Swapping residues in a nanobody against a Hymenobacter lipocalin-like protein

The target, a lipocalin-like domain-containing protein from Hymenobacter (possibly just one domain of it): MPRTIYLFLLSLLVFCSACKKEKEEAKPAPALEGRWEYKSTTEYTYDANGKVVSQKESVNPDPYHMDITTTTLTYIDARTNQPESYPSNIKREGDILYFLPGTSTKGQILNLTEHTLTLRYDNRWGNPGAALLYAFDEHYVR

The starting binder, a nanobody: QVQLQESGGGLVQPGGSLRLSCAASGTFSYPRRFGWYRQAPGKERELVASITPPGSTNYAESVEGRFTISRDNVKNTLYLQMNSLKPEDTAMYYCRDRDTDSWGQGTQVTVSS

Predicted complex (target, then binder):
């Protein structure tokens, strides 16, 4: 009699452990929102067949931050802490960041961690009929 | 190093239109953070219009609805279409590439009756 009760309790605990393993979605994704420090750009150019024909790293000599809220993106002069531009209105859908109004102007979030962000743009976003000529990845940290 | 050359300024009557161009002499493999600025005599230089790398545009309140910034990424040329010009739009107009902190030499716009 006591062995049968303990076996059922052990079975329930095992099932509860298995159920807990299925709940591994609780970890929050890193926030896109915040101040990002620009570090570098990786620039790509392409041939007519879409093959990369050059890749180079470049660094903007005018230091800046990118301030992202849920609805805006603003470039900030890092020397003065003043906006370099008026805010752009934005909308995020998954890994795509739209610049409003409309959906033709956008960038792709290639990497987002607690401390790093990579945004990709290319010449076809907003003009899908264009031949691929260039792309660039902007690398940010915080 | 990037060199920027503005053109298209001139004398125009109130209500008139001008189209400014800014040609980049260098080669870019991607669109830049560009802006048009203006400076009237005795005033500080002010941002008029900006365009982001993906092509989003923003305007000073004083010009919104009258001015349109655009960019030709193949020609590496920035444009400012200015409609319904007013005497208060009289200024030296500059293009700027924020990614290299480069300025053009400017083009004068004079709106006078």
């Amino acid at each position: 009699m006591p062995r049968t009760i303990y076996l059922f309790l052990l079975s329930l605990l095992v099932f509860c452990s298995a159920c807990k393993k299925e709940k591994e979605e609780a970890k929050p994704a890193p926030a896109l929102e915040g101040r990002w420090e620009y570090k570098s750009t990786t620039e790509y150019t392409y041939d007519a067949n879409g093959k990369v024909v050059s890749q180079k790293e470049s660094v903007n000599p005018d230091p800046y931050h990118m301030d992202i809220t849920t609805t805006t993106l603003t470039y900030i002069d890092a020397r003065t802490n003043q906006p370099e531009s008026y805010p752009s209105n934005i909308k995020r859908e998954g890994d795509i960041l739209y610049f409003l109004p409309g959906t033709s102007t956008k960038g792709q979030i290639l990497n987002l961690t607690e401390h790093t962000l990579t945004l990709r743009y290319d010449n076809r976003w907003g003009n899908p009929g264009a031949a691929l000529l260039y792309a660039f990845d902007e690398h940010y940290v915080r | 190093q990037v060199q920027l050359q503005e053109s298209g300024g001139g004398l125009v009557q109130p209500g008139g239109s001008l189209r400014l161009s800014c040609a980049a002499s260098g080669t870019f493999s991607y669109p830049r953070r560009f802006g048009w600025y203006r400076q009237a005599p005795g005033k500080e230089r002010e941002l008029v219009a900006s365009i982001t790398p993906p092509g989003s545009t923003n305007y000073a309140e004083s010009v919104e609805g009258r001015f349109t910034i655009s960019r030709d990424n193949v020609k590496n040329t920035l444009y400012l279409q200015m409609n319904s010009l007013k005497p208060e739009d009289t200024a030296m107009y500059y293009c700027r590439d924020r990614d290299t902190d480069s300025w053009g030499q400017g083009t004068q716009v004079t709106v006078s009756s």

Residues are numbered sequentially along each chain, with no antibody numbering scheme. Nothing here is measured experimentally; all structures and binding effects are computational predictions.

The site spans strands and loops of the target. It offers aromatic side chains, including Y64, Y75, Y86, F99, Y121, Y134 and F136, and acidic ones, including E43, D62, D77 and E84. At the start, the binder's CDR1 and CDR2 loops meet most of the aromatics, its CDR3 faces several of the acids, and its framework rests on target S85 and Y86. Each design applies one or more swaps to the current lead, the best design so far, and is compared with it. Swaps always name binder residues.

Design 1. P53→M replaces a CDR2 proline that packs against target F136. The prediction: a worse binder. The variant has no reliable docked arrangement, so its contacts cannot be read. Proline is compact and restricts the backbone, and a long, flexible methionine may not hold the loop in the same shape.

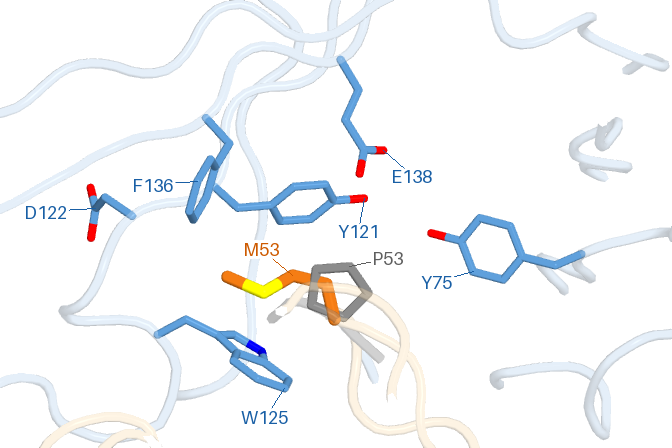
P53→M near target Y75, Y121 and F136, with the old side chain gray, the new one orange and target residues blue. Dashes in these pictures mark polar contacts in a single prediction; the discussion ignores those that don't recur across predictions.

Design 2. G55→S adds a small side chain in CDR2, where the glycine only grazes target T105. Taken on its own, it appears to disfavor binding. Again no dependable complex emerges. Glycine can adopt backbone angles that strain other residues, which may matter in a turn following two prolines.

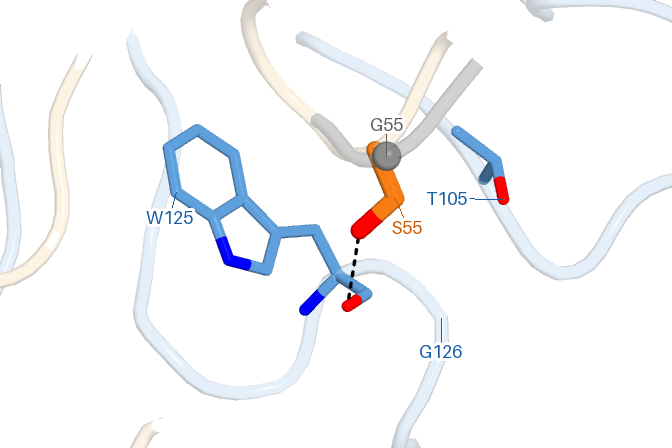
G55→S beside target T105, W125 and G126.

Design 3. Let's talk about Y30→V + Y59→F. The CDR1 tyrosine lies against target T41, E43 and F136, while the CDR2 tyrosine just brushes Y86. Predicted binding hardly changes, and the current lead stays. Binder V30 keeps E43 and F136 but loses T41, and F59 remains marginal. Neither the large ring at 30 nor the hydroxyl at 59 seems essential.

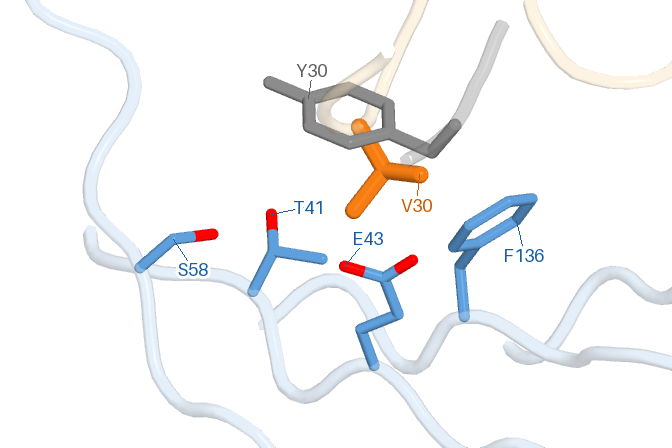
Y30→V near target T41, E43 and F136, with the old binder overlaid on the new pose.

Design 4. S29→F + R33→P changes CDR1 twice. The serine hydrogen-bonds to target E43, and the arginine packs on Y64 and Y75 while forming a salt bridge with E84. The pair likely makes a far looser binder than the current lead. Its placement is uncertain. Phenylalanine cannot supply the serine's side-chain hydrogen bond, and proline lacks arginine's reach and charge, so either could be responsible.

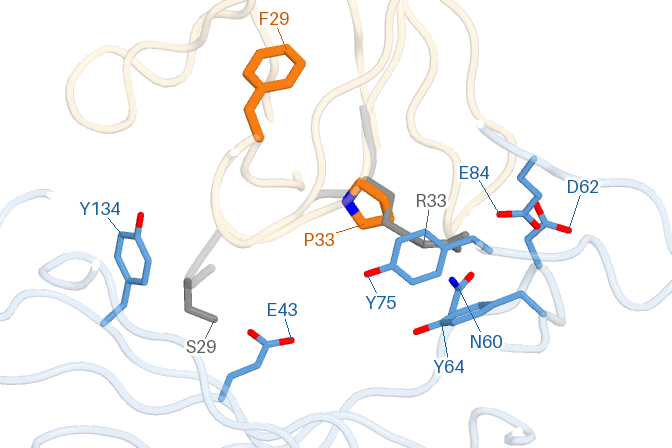
S29→F + R33→P placed on the earlier pose, near target E43, Y64, Y75 and E84.

Design 5. R33→W + R98→I replaces that same CDR1 arginine and a CDR3 arginine that forms salt bridges with target D62, D77 and E84. The computed result: a much worse binder. No convincing binding position is found. Removing two positive charges beside an acidic patch is a plausible cause, though their separate effects are unknown.

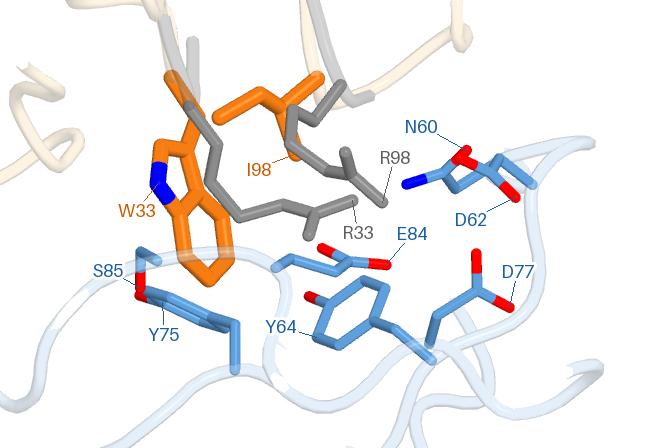
R33→W + R98→I placed on the earlier pose, near target D62, Y75, D77 and E84.

Design 6. T52→Q + P53→L alters CDR2 neighbors that rest on target Y75 and F136, respectively. Taken together, they appear to disfavor binding strongly. The model cannot settle on a complex. Both replacements are larger and more flexible, which may spoil a close fit against the rings. This agrees with design 1, although the glutamine could also contribute.

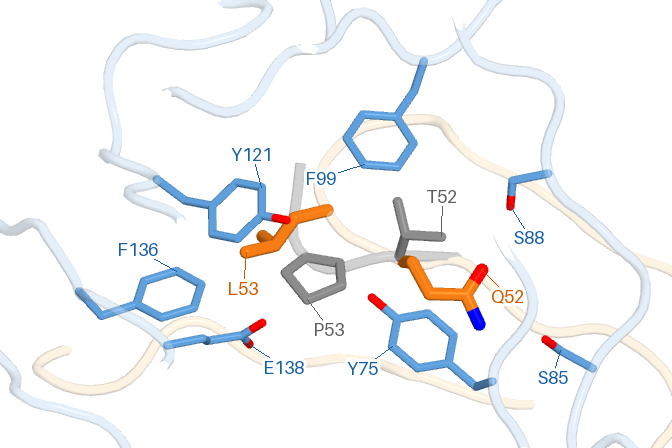
T52→Q + P53→L among target Y75, F99, Y121 and F136.

Design 7. Let's talk about S50→R, at a CDR2 serine that makes only glancing contact with target S85. It is predicted to hurt binding. With no trustworthy pose, the reason is a guess: arginine may be too bulky here, even with the acidic target E84 close by.

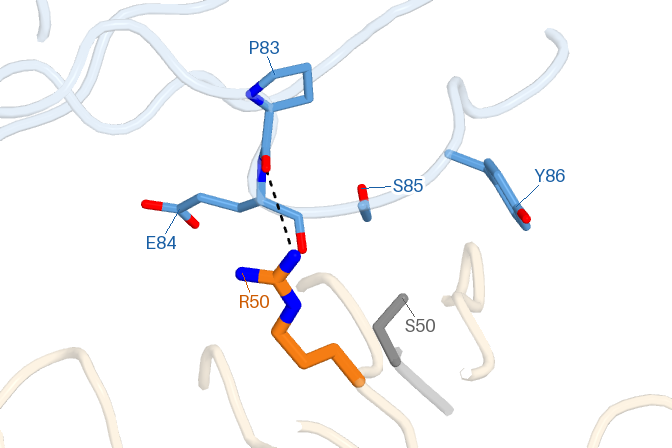
S50→R beside target P83, E84, S85 and Y86.

Design 8. P54→I + D99→G replaces a CDR2 proline nestled against target F99, T105 and Y121, and a CDR3 aspartate that hydrogen-bonds to target N60. This likely makes a looser binder than the current lead. The docking is unresolved. Both swaps give the backbone more freedom, so either loop could lose its shape.

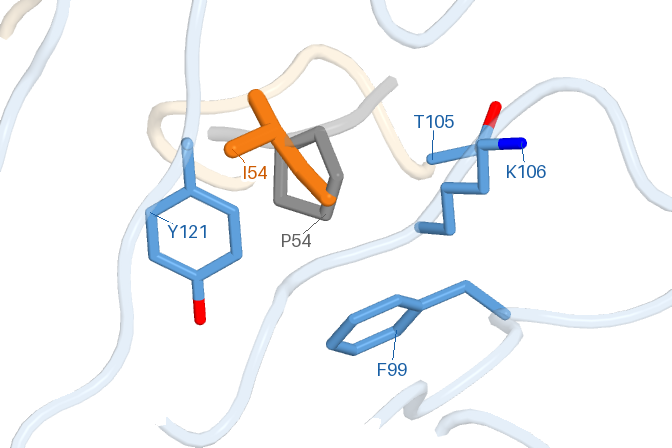
P54→I near target F99, T105, K106 and Y121.

Design 9. R33→K + D99→H revisits the arginine on target Y64, Y75 and E84 and the aspartate bonded to target N60. The prediction: a worse binder. There is no firm pose to inspect. Lysine keeps the charge but lacks arginine's flat guanidinium group, which suits aromatic neighbors. That could explain the loss, but so could the histidine.

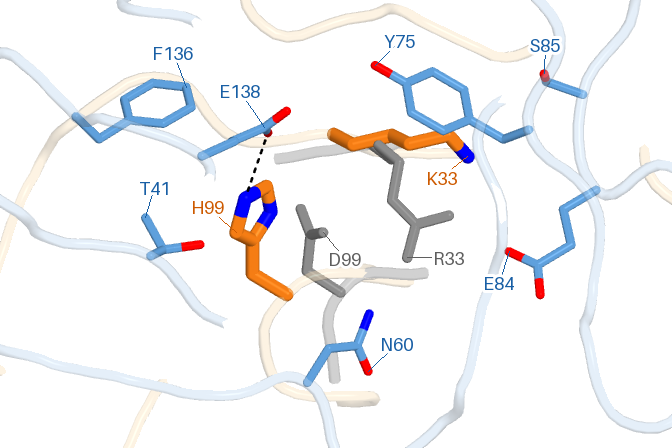
R33→K + D99→H near target N60, Y75 and E84.

Design 10. G55→R + T100→L changes two peripheral residues, the CDR2 glycine near target T105 and a CDR3 threonine that skims target N60 and P61. Together, they appear to disfavor binding heavily. The binder cannot be placed with confidence. Since even serine is unfavorable at 55, losing the glycine is the natural suspect, while the leucine's effect is unknown.

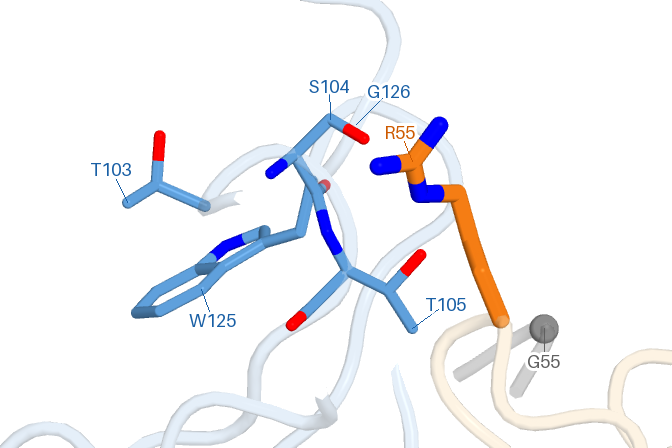
G55→R placed on the earlier pose, near target T105, W125 and G126.

Design 11. Let's talk about F34→Y + D99→S. The CDR1 phenylalanine has no persistent contact with the target, and the aspartate hydrogen-bonds to target N60. The pair is predicted to help binding and becomes the current lead. Binder Y34 still makes no lasting contact, S99 only brushes target N60, P61 and D62, and binder A60 loses its packing on Y86. These contacts do not explain the gain. Removing a negative charge near target D62 might help, though designs 8 and 9 also remove it, alongside other swaps, and fare worse.

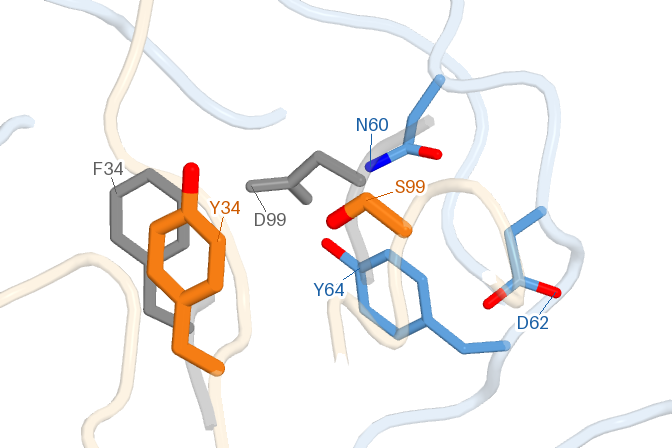
F34→Y + D99→S, shown with target N60, D62 and Y64.

Design 12. S29→F + R98→A replaces a serine that now only grazes target E43 and K56, and an arginine that pairs with D77 and packs on E84. This likely makes a far looser binder than the current lead. No well-defined complex results. Alanine may leave a gap over target E84, but S29→F also appears in design 4 and could be the culprit.

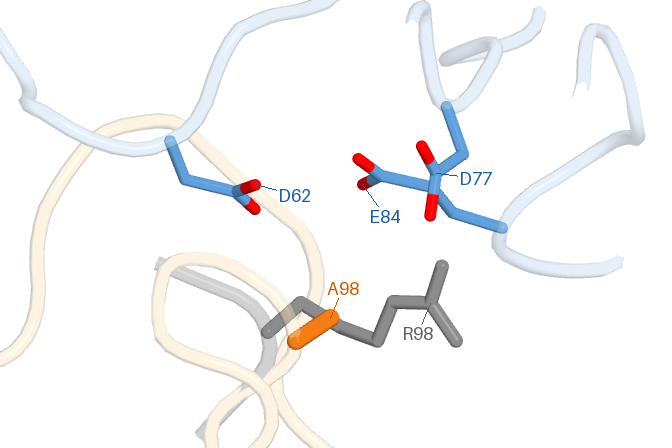
R98→A placed on the earlier pose, near target D62, D77 and E84.

Design 13. N58→T + S99→Y changes a CDR2 asparagine that packs on target Y86 and hydrogen-bonds to S88, and the serine lightly touching target N60, P61 and D62. The prediction: a better binder, which becomes the current lead. Binder T58 hydrogen-bonds to the backbone of Y86 and packs on Y86 and S88. Binder Y99 lies against target N60 and P61 and forms a backbone-to-backbone hydrogen bond with D62. Binder S50 also settles on S85, and A60 returns to Y86. Closer fitting against two target loops probably helps, though neither swap can claim the credit alone.

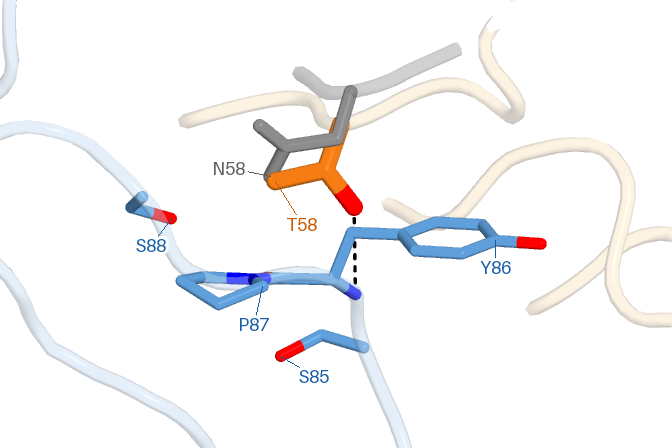
N58→T against target S85, Y86, P87 and S88.

Design 14. G55→K puts a long, positive side chain on the glycine at the edge of target T105. Taken on its own, it appears to disfavor binding sharply. The pose is again unreliable. As this swap is isolated, it strengthens the inference that the turn needs glycine's flexibility or small size.

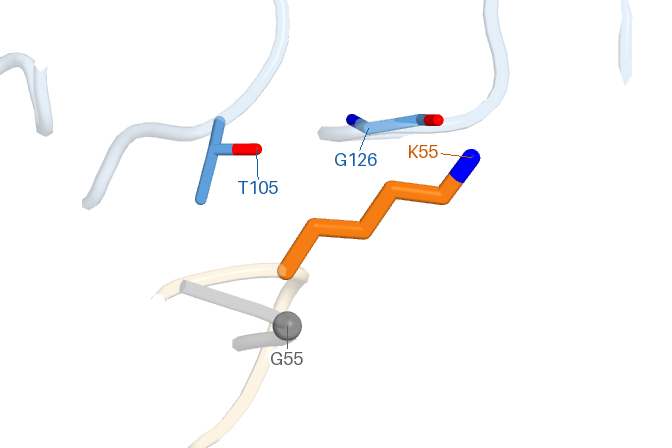
G55→K placed on the earlier pose, near target T105 and G126.

Design 15. Let's talk about P31→L + R98→K. The CDR1 proline packs on target Y134 and F136, and the arginine forms salt bridges with D77 and E84. The pair is predicted to hurt binding badly. Binder L31 trades Y134 for E43, and K98 touches E84 but makes neither salt bridge. Binder S29 loses its hydrogen bond to E43, and Y30 leaves T41 and E43, although P54 gains target W125. A displaced CDR1 and the lost salt bridges are both plausible causes.

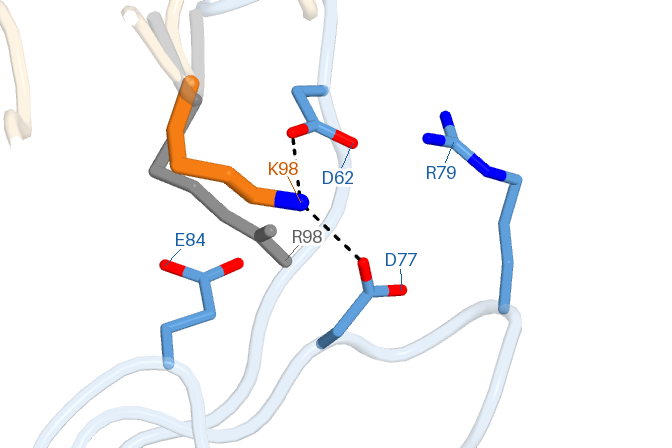
R98→K near target D62, D77, R79 and E84.

Design 16. G55→E + S56→G changes the glycine grazing target T105 and the CDR2 serine packed on target F99. This likely makes a much looser binder than the current lead. Binder E55 hydrogen-bonds to Y75 and packs on Y75 and F99, while G56 has no steady contact. Binder P54 gains W125 and R96 pairs with D62, but Y30 loses T41, P31 loses Y134 and Y99 loses target P61. A reshaped turn may shift the whole binder, outweighing the new contacts.

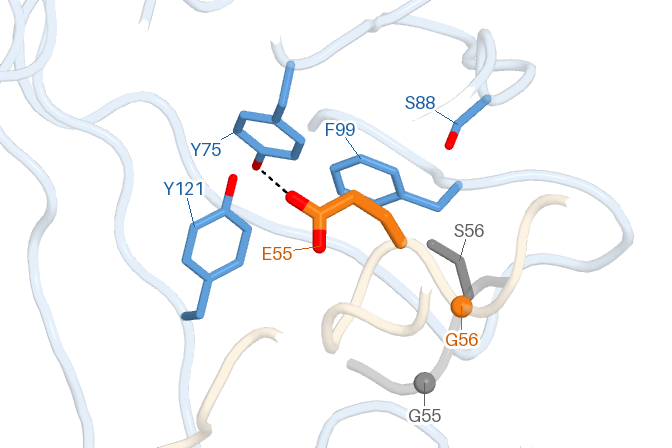
G55→E + S56→G near target Y75, F99 and Y121, with the old binder overlaid on the new pose.

Design 17. R98→F replaces the arginine that pairs with target D77 and E84 and packs on E84. The computed result: a better binder, and the new current lead. Binder F98 keeps the packing on E84, while R96 takes up a salt bridge with D77. Binder L47 gains E84 and P54 gains T105, though Y99 loses target N60. Position 98 evidently need not be charged. A broad, flat side chain may be what suits it, which fits arginine and phenylalanine better than isoleucine, alanine or lysine, but those three are tested only alongside other swaps.

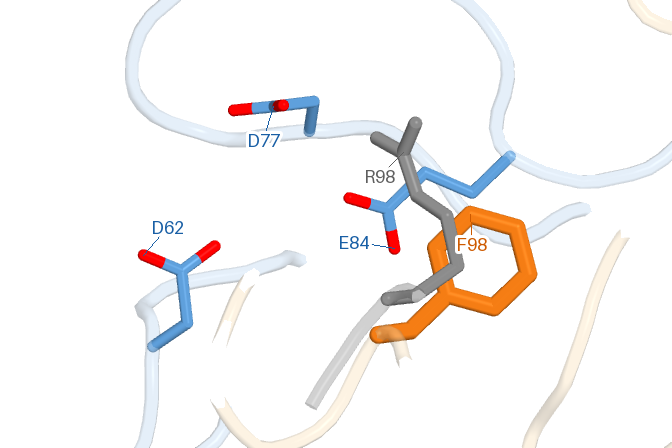
R98→F beside target D62, D77 and E84.

Design 17 is the best overall. It carries F34→Y + N58→T + R98→F + D99→Y relative to the start, is predicted to bind far better, and has a confidently modelled interface.

Its sequence: QVQLQESGGGLVQPGGSLRLSCAASGTFSYPRRYGWYRQAPGKERELVASITPPGSTTYAESVEGRFTISRDNVKNTLYLQMNSLKPEDTAMYYCRDFYTDSWGQGTQVTVSS

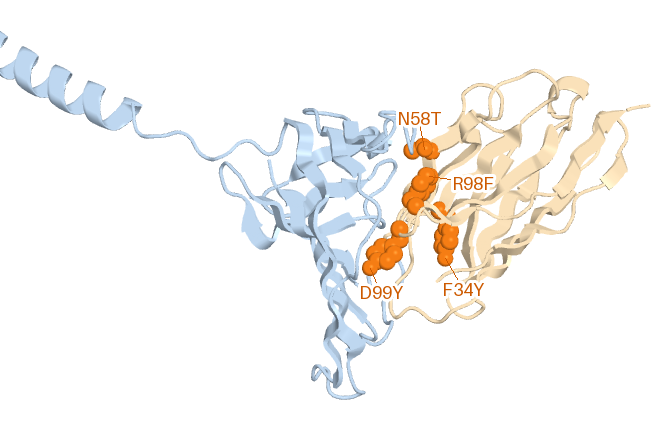
The whole final complex, with the target pale blue, the binder pale orange and side chains that differ from the start as orange spheres.

Against the target's aromatic surface, the predictions favor compact residues and an intact CDR2 turn. Binder P31 sits on Y134, T52 on Y75, P53 on F136, P54 on T105 and Y121, and S56 on F99. The evidence is most direct for keeping P53 and G55. In CDR1, S29 supplies a hydrogen bond to target E43, while position 30 appears to accept valine as well as tyrosine.

At the acidic patch, the predictions favor arginines at binder 33 and 96, with R33 reaching target Y64, Y75 and E84, and R96 pairing with D77 and E84. Beside them, aromatic residues do well: binder F98 on target E84, and Y99 along the target loop from S58 to D62. Binder L47, S50, T58 and A60 cover the loop around target Y86, where a small hydrogen-bonding side chain suits position 58. Binder Y34 is carried along without a demonstrated role.

The predictions argue against replacing G55, putting longer side chains at 53, or placing arginine at 50. With less certainty, because the swaps come in pairs, they also discourage replacing R33, P31 or P54, and putting phenylalanine at 29.